# Fitting a helical minibinder to CbbY

How does a small helical protein grip a surface that is part oil and part charge? That was the problem posed by our target, CbbY from Gammaproteobacteria. The site lay largely on loops, where acidic side chains and exposed backbone mingled with valine, methionine and tryptophan. A binder had to cover the greasy groups while compensating the polar ones for any water it displaced.

The target had this sequence: MALKAIIFDVDGTLANTEHDVHLKAFNEAFDFFELDWYWDSELYGELLSVSGGKERLSHFIQKYNPKLTSPLTKDDIAKIHKKKTDIFINKITDGYISLRVGVERLINDALDNHLRLAIATTTSYENVKAILVSALGEEALNNFEIIAAGDIVDKKKPSPEIYNYVLEKMNLNANECIAIEDSEIGFNSSSAAGLRTLITVSEYTMTKNFEGALVVLDHLGEESQPFWIINGPLSSHTMVSVDYIKELYECTR

The starting binder, 86 residues long, was: NRKKELLEKVIERIREMIEQILIRILGVSEEEVEDVVPEIMDLLDDEEEMEEFIRYLYKRATNKEDKRLVDDLKFYLRAYRKLVKQ

Backbone model:
Amino acid sequence: MALKAIIFDVDGTLANTEHDVHLKAFNEAFDFFELDWYWDSELYGELLSVSGGKERLSHFIQKYNPKLTSPLTKDDIAKIHKKKTDIFINKITDGYISLRVGVERLINDALDNHLRLAIATTTSYENVKAILVSALGEEALNNFEIIAAGDIVDKKKPSPEIYNYVLEKMNLNANECIAIEDSEIGFNSSSAAGLRTLITVSEYTMTKNFEGALVVLDHLGEESQPFWIINGPLSSHTMVSVDYIKELYECTR
Amino acid sequence: NRKKELLEKVIERIREMIEQILIRILGVSEEEVEDVVPEIMDLLDDEEEMEEFIRYLYKRATNKEDKRLVDDLKFYLRAYRKLVKQ
């Protein structure tokens, strides 16, 4: 089967948004609503086991029983998350984050090689748009045939549903595509959809087990910043190109 | 063990990046950089001092490539901190 598409995750994969933007936006939203809550990096790493911002808030409240003056409704959680999303978008548009090493280069390389591009993410469409437009310009949205984001599916990662949605909309078989992910939850999702998956770890996932991934890297690499193969076959390649992806893809069949 | 190997490799990447940053952003000579790198590496366990160094680097990073280099250093510093705390 010939490789036809690359399906990207967003948070931790396209940009290192979890620590630099999401975590900070959550804490600022808590301050705005005068909730005496603070998420440090260690707690946030644990909370990342839950996909979705609203789901993460609900999980935090239920598992950690934080201080509340009155019970929060679903509407209250949605308001907190909406404020967090607004803060997130403002940080991105203020130039708070750049794309990870090699991401822009690989997107352009894929387009030059006539690969179809898609996004499969639990983050909101608004967040994806803010990241892509800020980093690559408004026309970058058109380079992605499908942007599957947020509540477009009922079950979030690690369920394969978001990846199956993309495959169905693109009319592609899983064995014609490669997924790029940064997390165990994302890898479990893409693997359950039958996708061969390349991992670029985040600071939250570097120690996680990605057995069965095509390769586990620190980033996609640039000419001046070669990647580190954390786990997987040795290679003379120093950066992820379409040629390298095709080699990994064909070696695994 | 795997955690120890990851930590050693992360430290090596931090060292390589600090050397590159000192030369490219701060203009430290290739002859002097070997003397300066250890002084910066001594800050790995001093988060406040390292954060001040990072802010200083951003003031000096005037182009997109230099800013990305500082962003990458931050990534490895956070990875280091997580590996040490575990």
């Amino acid at each position: 089967m010939a490789l036809k598409a690359i399906i990207f995750d967003v948070d931790g994969t396209l940009a290192n948004t979890e620590h630099d933007v999401h975590l900070k936006a959550f804490n600022e939203a808590f301050d705005f609503f005068e909730l005496d809550w603070y998420w440090d990096s260690e707690l946030y790493g644990e909370l990342l086991s839950v996909s979705g911002g609203k789901e993460r808030l609900s999980h935090f409240i239920q598992k950690y029983n934080p201080k509340l003056t009155s019970p929060l409704t679903k509407d209250d959680i949605a308001k907190i998350h909406k404020k967090k999303t607004d803060i997130f978008i403002n940080k991105i548009t203020d130039g708070y984050i750049s794309l990870r090493v090699g991401v822009e280069r690989l997107i352009n390389d894929a387009l030059d090689n006539h690969l179809r591009l898609a996004i499969a993410t639990t983050t909101s469409y608004e967040n994806v748009k803010a990241i892509l437009v800020s980093a690559l310009g408004e026309e970058a949205l058109n380079n992605f045939e499908i942007i599957a984001a947020g509540d477009i599916v009922d079950k979030k990662k690690p369920s394969p549903e978001i990846y199956n949605y993309v495959l169905e909309k693109m009319n592609l078989n899983a064995n014609e595509c490669i997924a790029i992910e940064d997390s165990e939850i994302g890898f479990n999702s893409s693997s359950a959809a039958g996708l061969r998956t390349l991992i670029t770890v985040s600071e939250y996932t570097m120690t996680k087990n990605f057995e069965g991934a095509l390769v586990v890297l620190d980033h996609l690499g640039e000419e001046s910043q070669p990647f580190w193969i954390i786990n997987g076959p040795l290679s003379s390649h120093t950066m992820v190109s379409v040629d390298y992806i095709k080699e990994l893809y064909e070696c695994t069949r | 063990n795997r955690k120890k190997e990851l930590l050693e490799k992360v430290i090596e990447r931090i060292r390589e990046m600090i050397e590159q940053i000192l030369i490219r952003i701060l203009g430290v000579s290739e002859e002097e950089v070997e003397d300066v790198v250890p002084e910066i590496m001594d800050l790995l366990d001093d988060e406040e001092e390292m954060e001040e160094f990072i802010r200083y680097l951003y003031k000096r990073a005037t182009n997109k490539e230099d800013k990305r280099l500082v962003d990458d250093l931050k990534f490895y510093l956070r990875a280091y901190r997580k590996l040490v705390k575990q």

All structures here were computed, and so was every verdict on whether a mutation strengthened, weakened or preserved binding; nothing was measured.

The binder met the target with helices 1 and 4. Each candidate was built on, and compared with, the best design so far, which I'll call the reference. Mutations always refer to the binder.

## R78Y

Following R78Y, the binder was predicted to bind about as strongly as before. On helix 4, R78 had rested against the target's H19 and E203 and formed salt bridges with D20 and E203. Tyrosine kept the packing and gave up the bridges, while the binder's L83 reached target T207. Apparently a positive charge was dispensable here, perhaps because exposed ion pairs gain little in competition with water. The reference stayed as it was.

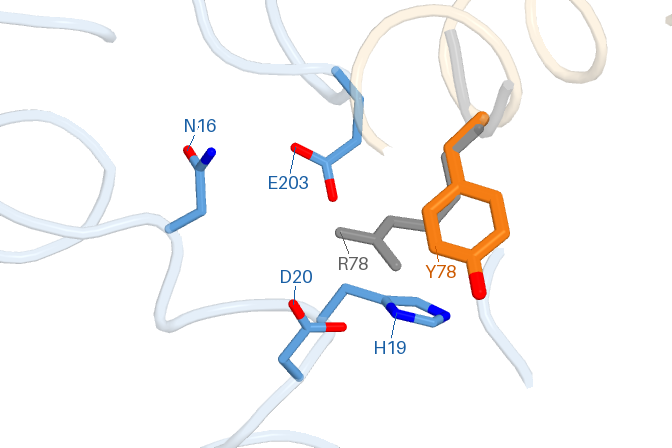
R78Y is shown near target H19, D20 and E203, with the old side chain gray, the new one orange and target residues blue. Throughout, dashed lines are the polar contacts of just the one model drawn; the text follows the consensus of the predictions, so the two can differ.

## L69F/D72S/F75V

The computed outcome for L69F/D72S/F75V, measured up against the reference, was a wash. All three sat on helix 4. F69 lay against the target's S224 and Q225, where leucine had only grazed Q225. S72 kept the hydrogen bond to target Q225 but let go of V101. F75 had spread across the target's V201, S202, E203 and M206, whereas the smaller valine reached only E203. Gains and losses may have cancelled, and the set was not kept.

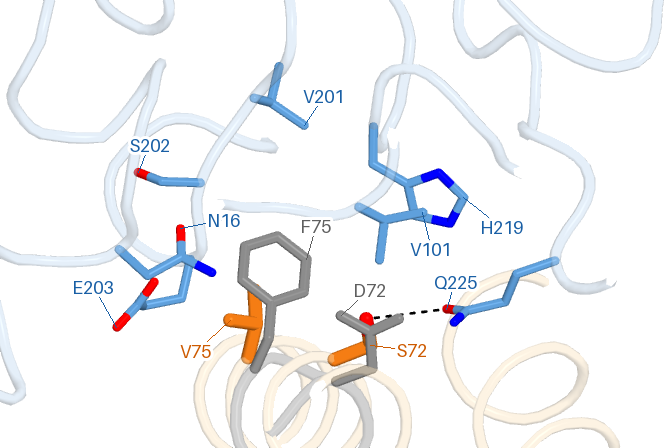
F75V and D72S are shown with target V101, V201, S202, E203 and Q225.

## K9R/R13K

Next came K9R/R13K on helix 1, and predicted binding held. Either basic residue at position 9 leaned on the target's W228. K13 lost arginine's contact with that ring but preserved the salt bridge to target D218 and the hydrogen bond to the P226 backbone. Both side chains remained long and positive, which probably explained the tolerance. The reference was unchanged.

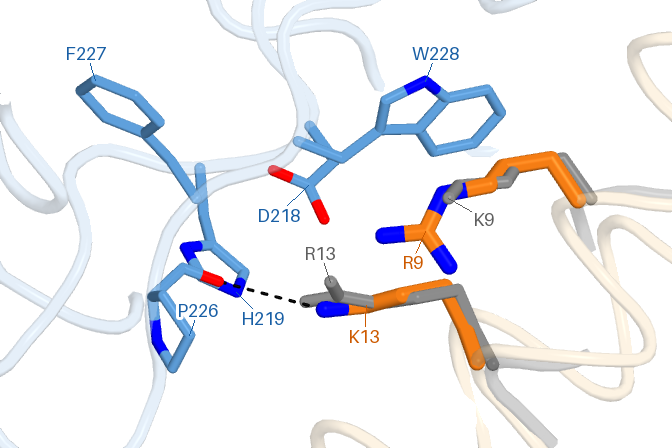
R13K and K9R are shown with target D218, P226 and W228.

## L6Y/R78L

L6Y/R78L likely made a poorer binder than the reference. On helix 1, the bulkier Y6 kept the target's T207 but traded W228 for I230. L78 still covered target H19 and E203, with no polar group to offer the nearby acids. The binder's K74 also came close to the like-charged target K24. Tyrosine had already shed the salt bridges at 78 without penalty, so their loss alone seemed an insufficient explanation. Neither mutation was tested singly, and both were dropped.

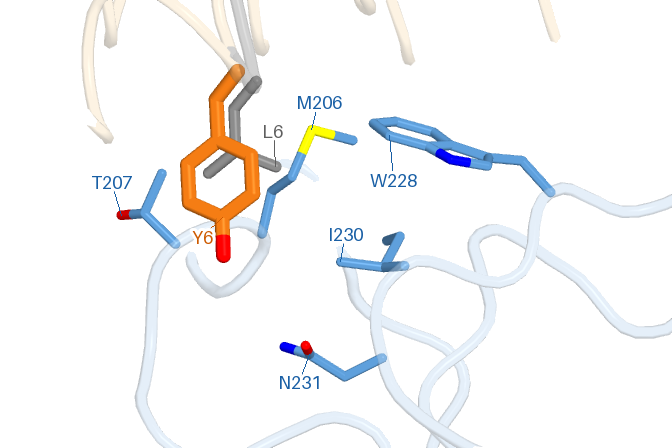
L6Y is shown with target M206, T207, W228 and I230.

## K9M/R13I/Q86M

When K9M/R13I/Q86M was applied, predicted binding went down sharply. The new side chains all found something to touch on the target: M9 met W228 and I230, I13 met W228, and M86, at the binder's tail, met T207. But isoleucine could supply neither the salt bridge to target D218 nor the hydrogen bond to the P226 backbone. The binder's L6 and V10 also slipped off W228. Extra hydrophobic surface seemed a poor exchange for polar pairing and a well-seated helix, and the candidate was discarded.

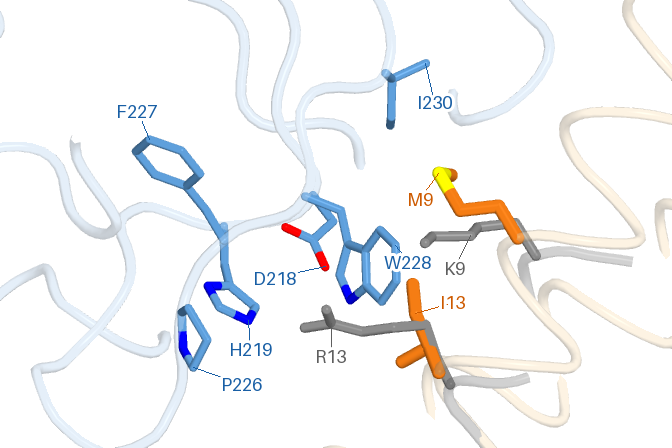
R13I and K9M are shown with target D218, P226, W228 and I230.

## L83F

The L83F variant was set against the reference, and its modelled binding was indistinguishable. Near the end of helix 4, leucine had only brushed the target's T207, while phenylalanine settled against both M206 and T207. The binder's R13 also gained a hydrogen bond to the backbone of target F227. More contact brought no evident benefit, so leucine stayed.

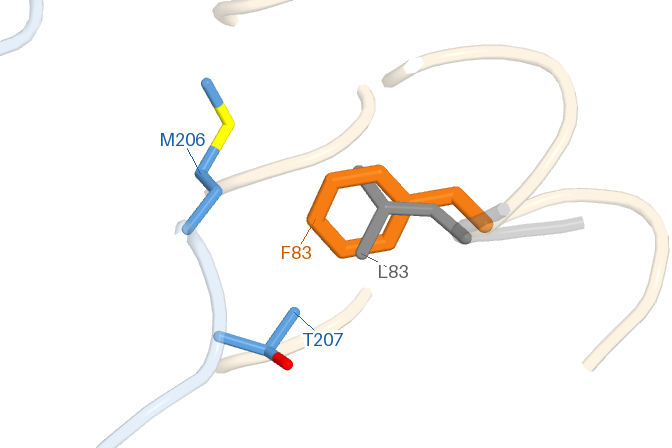
L83F is shown with target M206 and T207.

## F75Y/Y76I

Following F75Y/Y76I, the binder was expected to bind far more weakly. The complex could not be modelled reliably, so only the old contacts offered clues. On helix 4, F75 had occupied the target patch around V201 and M206, and Y76 had hydrogen-bonded to target D218. An added hydroxyl at 75 might have been hard to accommodate, and isoleucine at 76 could not make that bond. Either could have been responsible, and both were rejected.

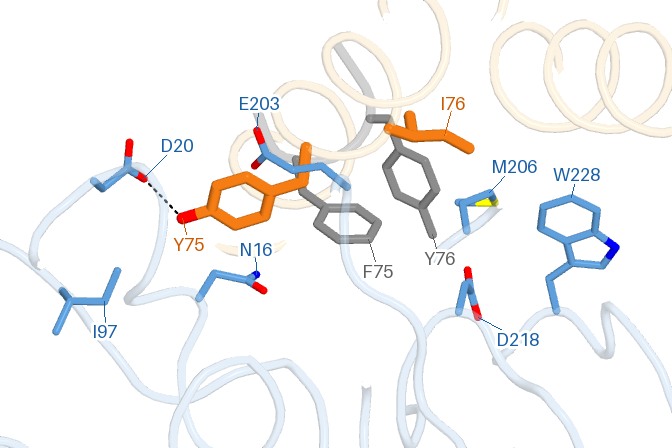
F75Y and Y76I are shown with target N16, D20, E203, M206 and D218.

## R13W/R78T

For R13W/R78T, the predicted outcome was a large loss. Again there was no trustworthy placement of the binder. Tryptophan removed the positive charge that had faced the target's D218 and added a rigid, bulky ring. Threonine was probably too short to cover target H19 and E203 as R78 had, and it is a poor helix former. The damage could not be apportioned, and the reference stood.

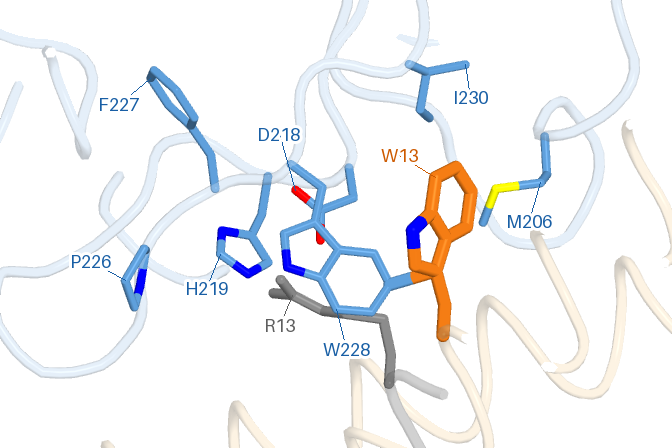
R13W is shown with target D218, P226, F227 and W228.

## D72N

Then came D72N, and computed binding improved greatly. Aspartate and asparagine on helix 4 both lay against the target's V101 and hydrogen-bonded to Q225, so the contacts alone did not explain it. The amide is nearly the same size, but it is neutral and can donate hydrogen bonds. Plausibly it was cheaper to bury beside a valine, in a region already rich in acids. Serine had also removed the charge without a net gain, though it lost V101 and came with other mutations. D72N became the reference.

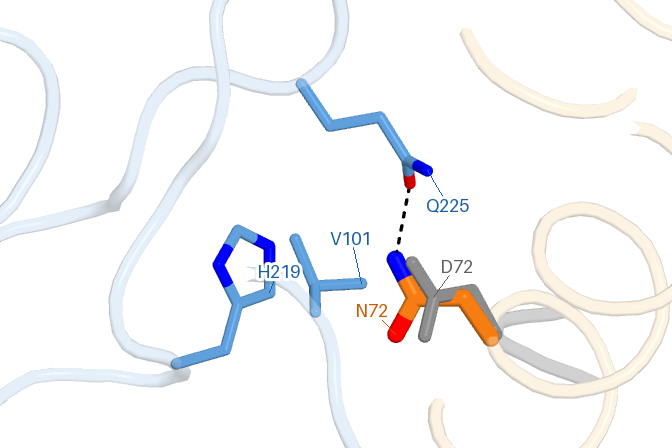
D72N is shown with target V101, H219 and Q225.

## R81K

R81K was likely on par with the new reference. Although position 81 belonged to helix 4, neither side chain made lasting contact with the target, and the charge was conserved. Arginine was retained.

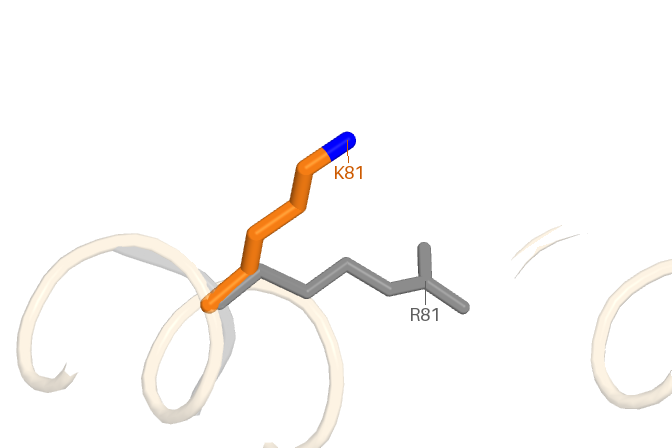
R81K is shown, with no target residue close enough to be drawn.

## E5Q/Y58F

With E5Q/Y58F applied, predicted binding went up. Position 5, on helix 1, stayed clear of the target, and F58, on helix 3, only skimmed target Y96, which tyrosine had not steadily reached. The differences lay mostly elsewhere. The binder's K64 gained a hydrogen bond to the target's A135 backbone, D71 switched from target S98 to N16, and Y76 met target W228, while R13 lost its salt bridge to target D218. These shifts gave no clear explanation, though removing a negative charge may have suited this acidic site. Both mutations were carried forward.

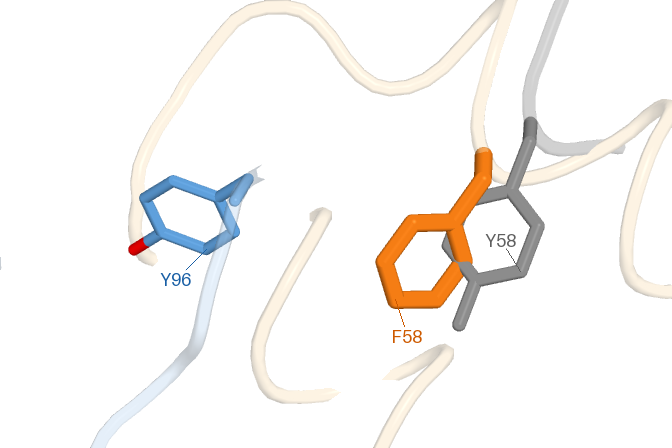
Y58F is shown with target Y96.

## L6I/K67I/R78Y

Set against that reference, L6I/K67I/R78Y was computed to be superior. L6 had by now touched only the target's W228, whereas I6 also reached M206 and T207. On helix 4, I67 made lighter contact with target Y96 than lysine had. Y78 covered the target's H19, D20 and E203, and this time hydrogen-bonded to D20. The binder's R13 also regained its salt bridge to target D218. Since R78Y alone had been neutral earlier, the gain may have come from its companions or from the changed background. All three entered the reference.

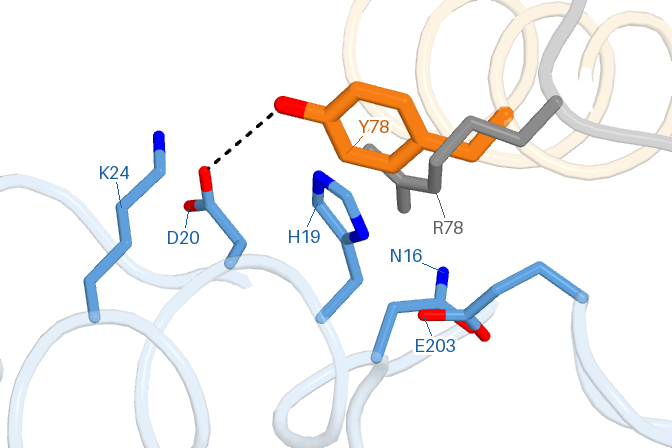
R78Y is shown with target N16, H19, D20 and E203.

## R13K/V37T

Following R13K/V37T, the modelled binder held on about as well as before. Position 37, on helix 2, lay away from the target. K13 only grazed the target's D218, P226 and W228, giving up arginine's salt bridge and backbone hydrogen bonds, while the binder's D71 and A79 picked up target S98 and M206. Lysine had now been tolerated twice, suggesting that a flexible positive side chain mattered more than any exact bond. Neither mutation was adopted.

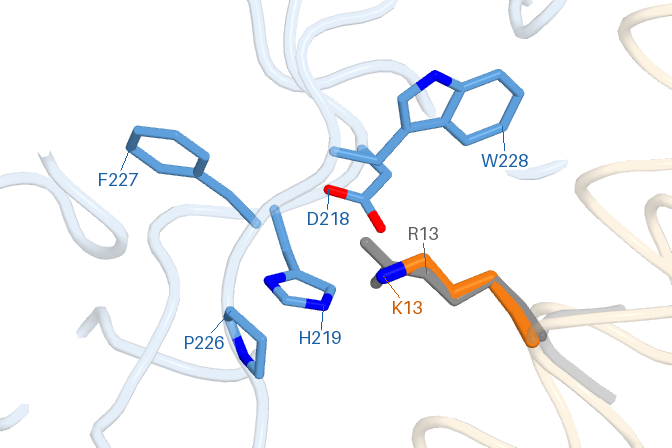
R13K is shown with target D218, P226, F227 and W228.

## R2Y/E65T/R68K

The predicted outcome for R2Y/E65T/R68K was a loss. Y2, at the start of helix 1, rested on the target's T207. On helix 4, K68 kept both the contact with target V101 and the salt bridge to E222. T65 escaped glutamate's repulsion from target E222 but forfeited its hydrogen bond to S224, and the binder's N72 lost a bond it had by then formed with target H219. Those missing bonds may have outweighed the relief, and the set was left behind.

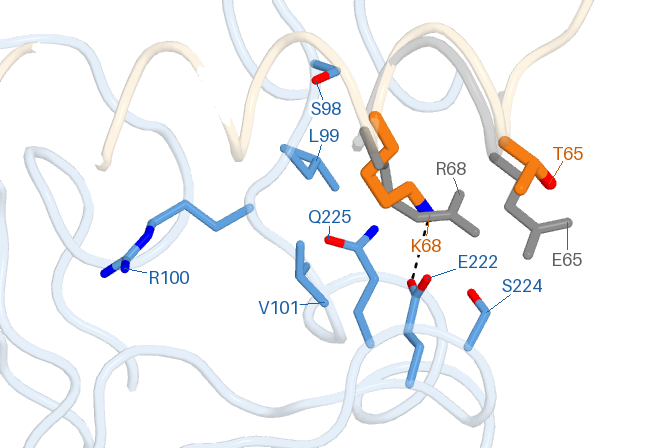
R68K and E65T are shown with target V101, E222, S224 and Q225.

## R68Q/K74R

As for R68Q/K74R, both on helix 4, computed binding worsened. R74 preserved lysine's salt bridge to the target's D20. Q68 stayed against target V101 and found the backbone of L99 and R100, but surrendered the salt bridge to E222. The binder's N72 again lost target H219, and its D71 drew near the like-charged target D20. Lysine at 68 had kept the bridge in a candidate that also fell, so charge there was probably not the whole story. The reference remained.

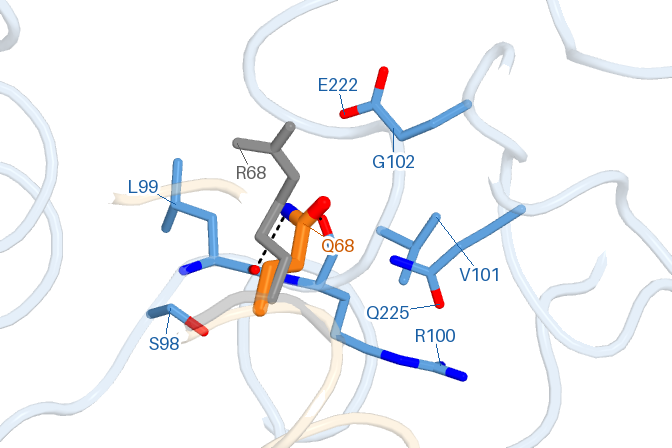
R68Q is shown with target L99, R100, V101 and E222.

## K59R

K59R likely left the binder level with the reference. This helix 3 position did not engage the target with either basic side chain, so there was little to change. Lysine stayed.

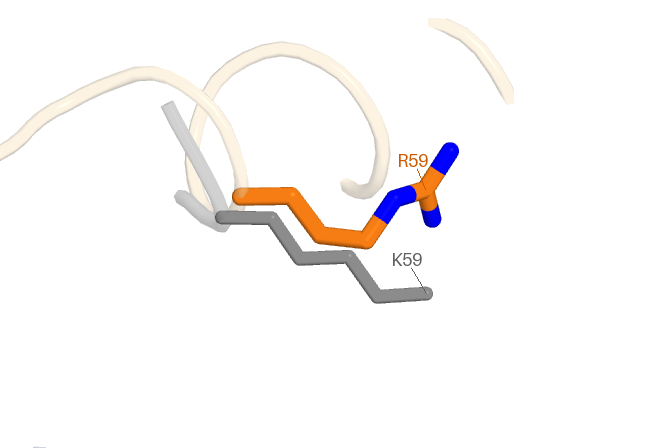
K59R is shown, with no target residue close enough to be drawn.

## R24E/Y78R

Under R24E/Y78R, expected binding went down. The binder's R24, on helix 1, had lightly touched target S224, and glutamate lost that contact while reversing the charge. R78 restored a salt bridge to the target's D20, but lacked tyrosine's packing against it. Hydrogen bonds from the binder's E65, D71 and N72 to target S224, N16 and H219 disappeared. Arginine and tyrosine had once tied at 78, so the added acid may have contributed. The pair was not kept.

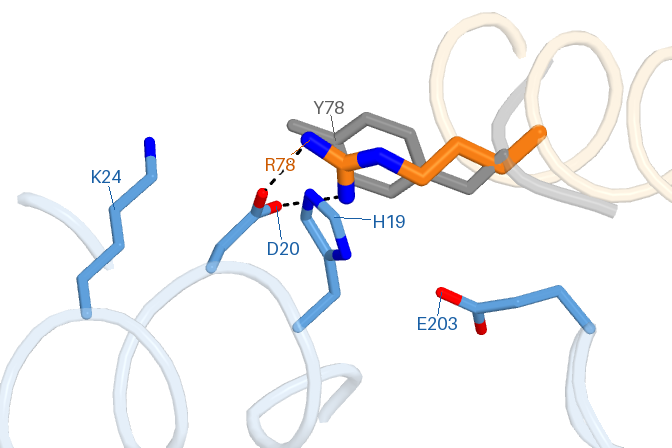
Y78R is shown with target H19, D20, K24 and E203.

## The design with E5Q/L6I/Y58F/K67I/D72N/R78Y

The best design overall carried these six mutations. It was predicted to bind far better than the starting binder, with a confidently modelled interface.

Its sequence was: NRKKQILEKVIERIREMIEQILIRILGVSEEEVEDVVPEIMDLLDDEEEMEEFIRYLFKRATNKEDIRLVDNLKFYLYAYRKLVKQ

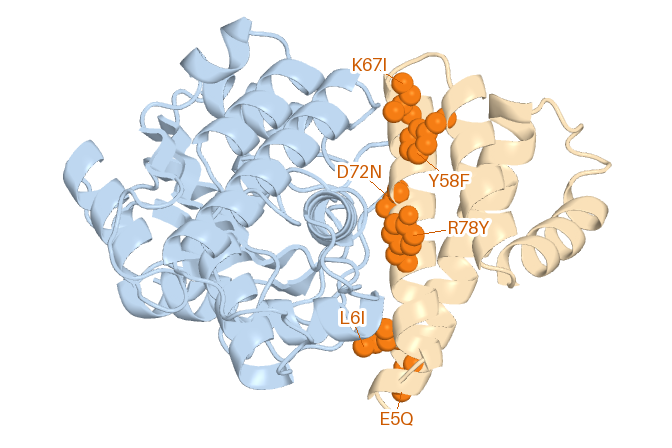
The whole final complex is shown with the target pale blue, the binder pale orange and side chains that differ from the start as orange spheres.

## What the target asked of a binder

On helix 1, the predictions favored aliphatic side chains at 6 and 10 and a long basic one at 9, gathered around the target's W228. At 13 they favored arginine or lysine facing target D218.

On helix 4, the clearest preference was for neutral asparagine over aspartate at 72, beside the target's V101, H219 and Q225. The favored design placed F75 over target V201 and M206, Y76 against D218 and Y78 across H19, D20 and E203, although valine at 75 and arginine at 78 were workable in some settings. Around them, the binder's K64, R68 and K74 paired with target E104, E222 and D20, and its K82 hydrogen-bonded to target H19 and S41.

The predictions argued against an acid at 72. More tentatively, because these mutations came in groups, they disfavored hydrophobic residues at 13, tyrosine at 6, leucine or threonine at 78, replacing R68, and the F75Y/Y76I pair. Extra hydrophobic contact was no guarantee of a predicted gain: this site appeared to want its oily patches covered by a binder that also met its acids with positive charges or hydrogen-bond donors.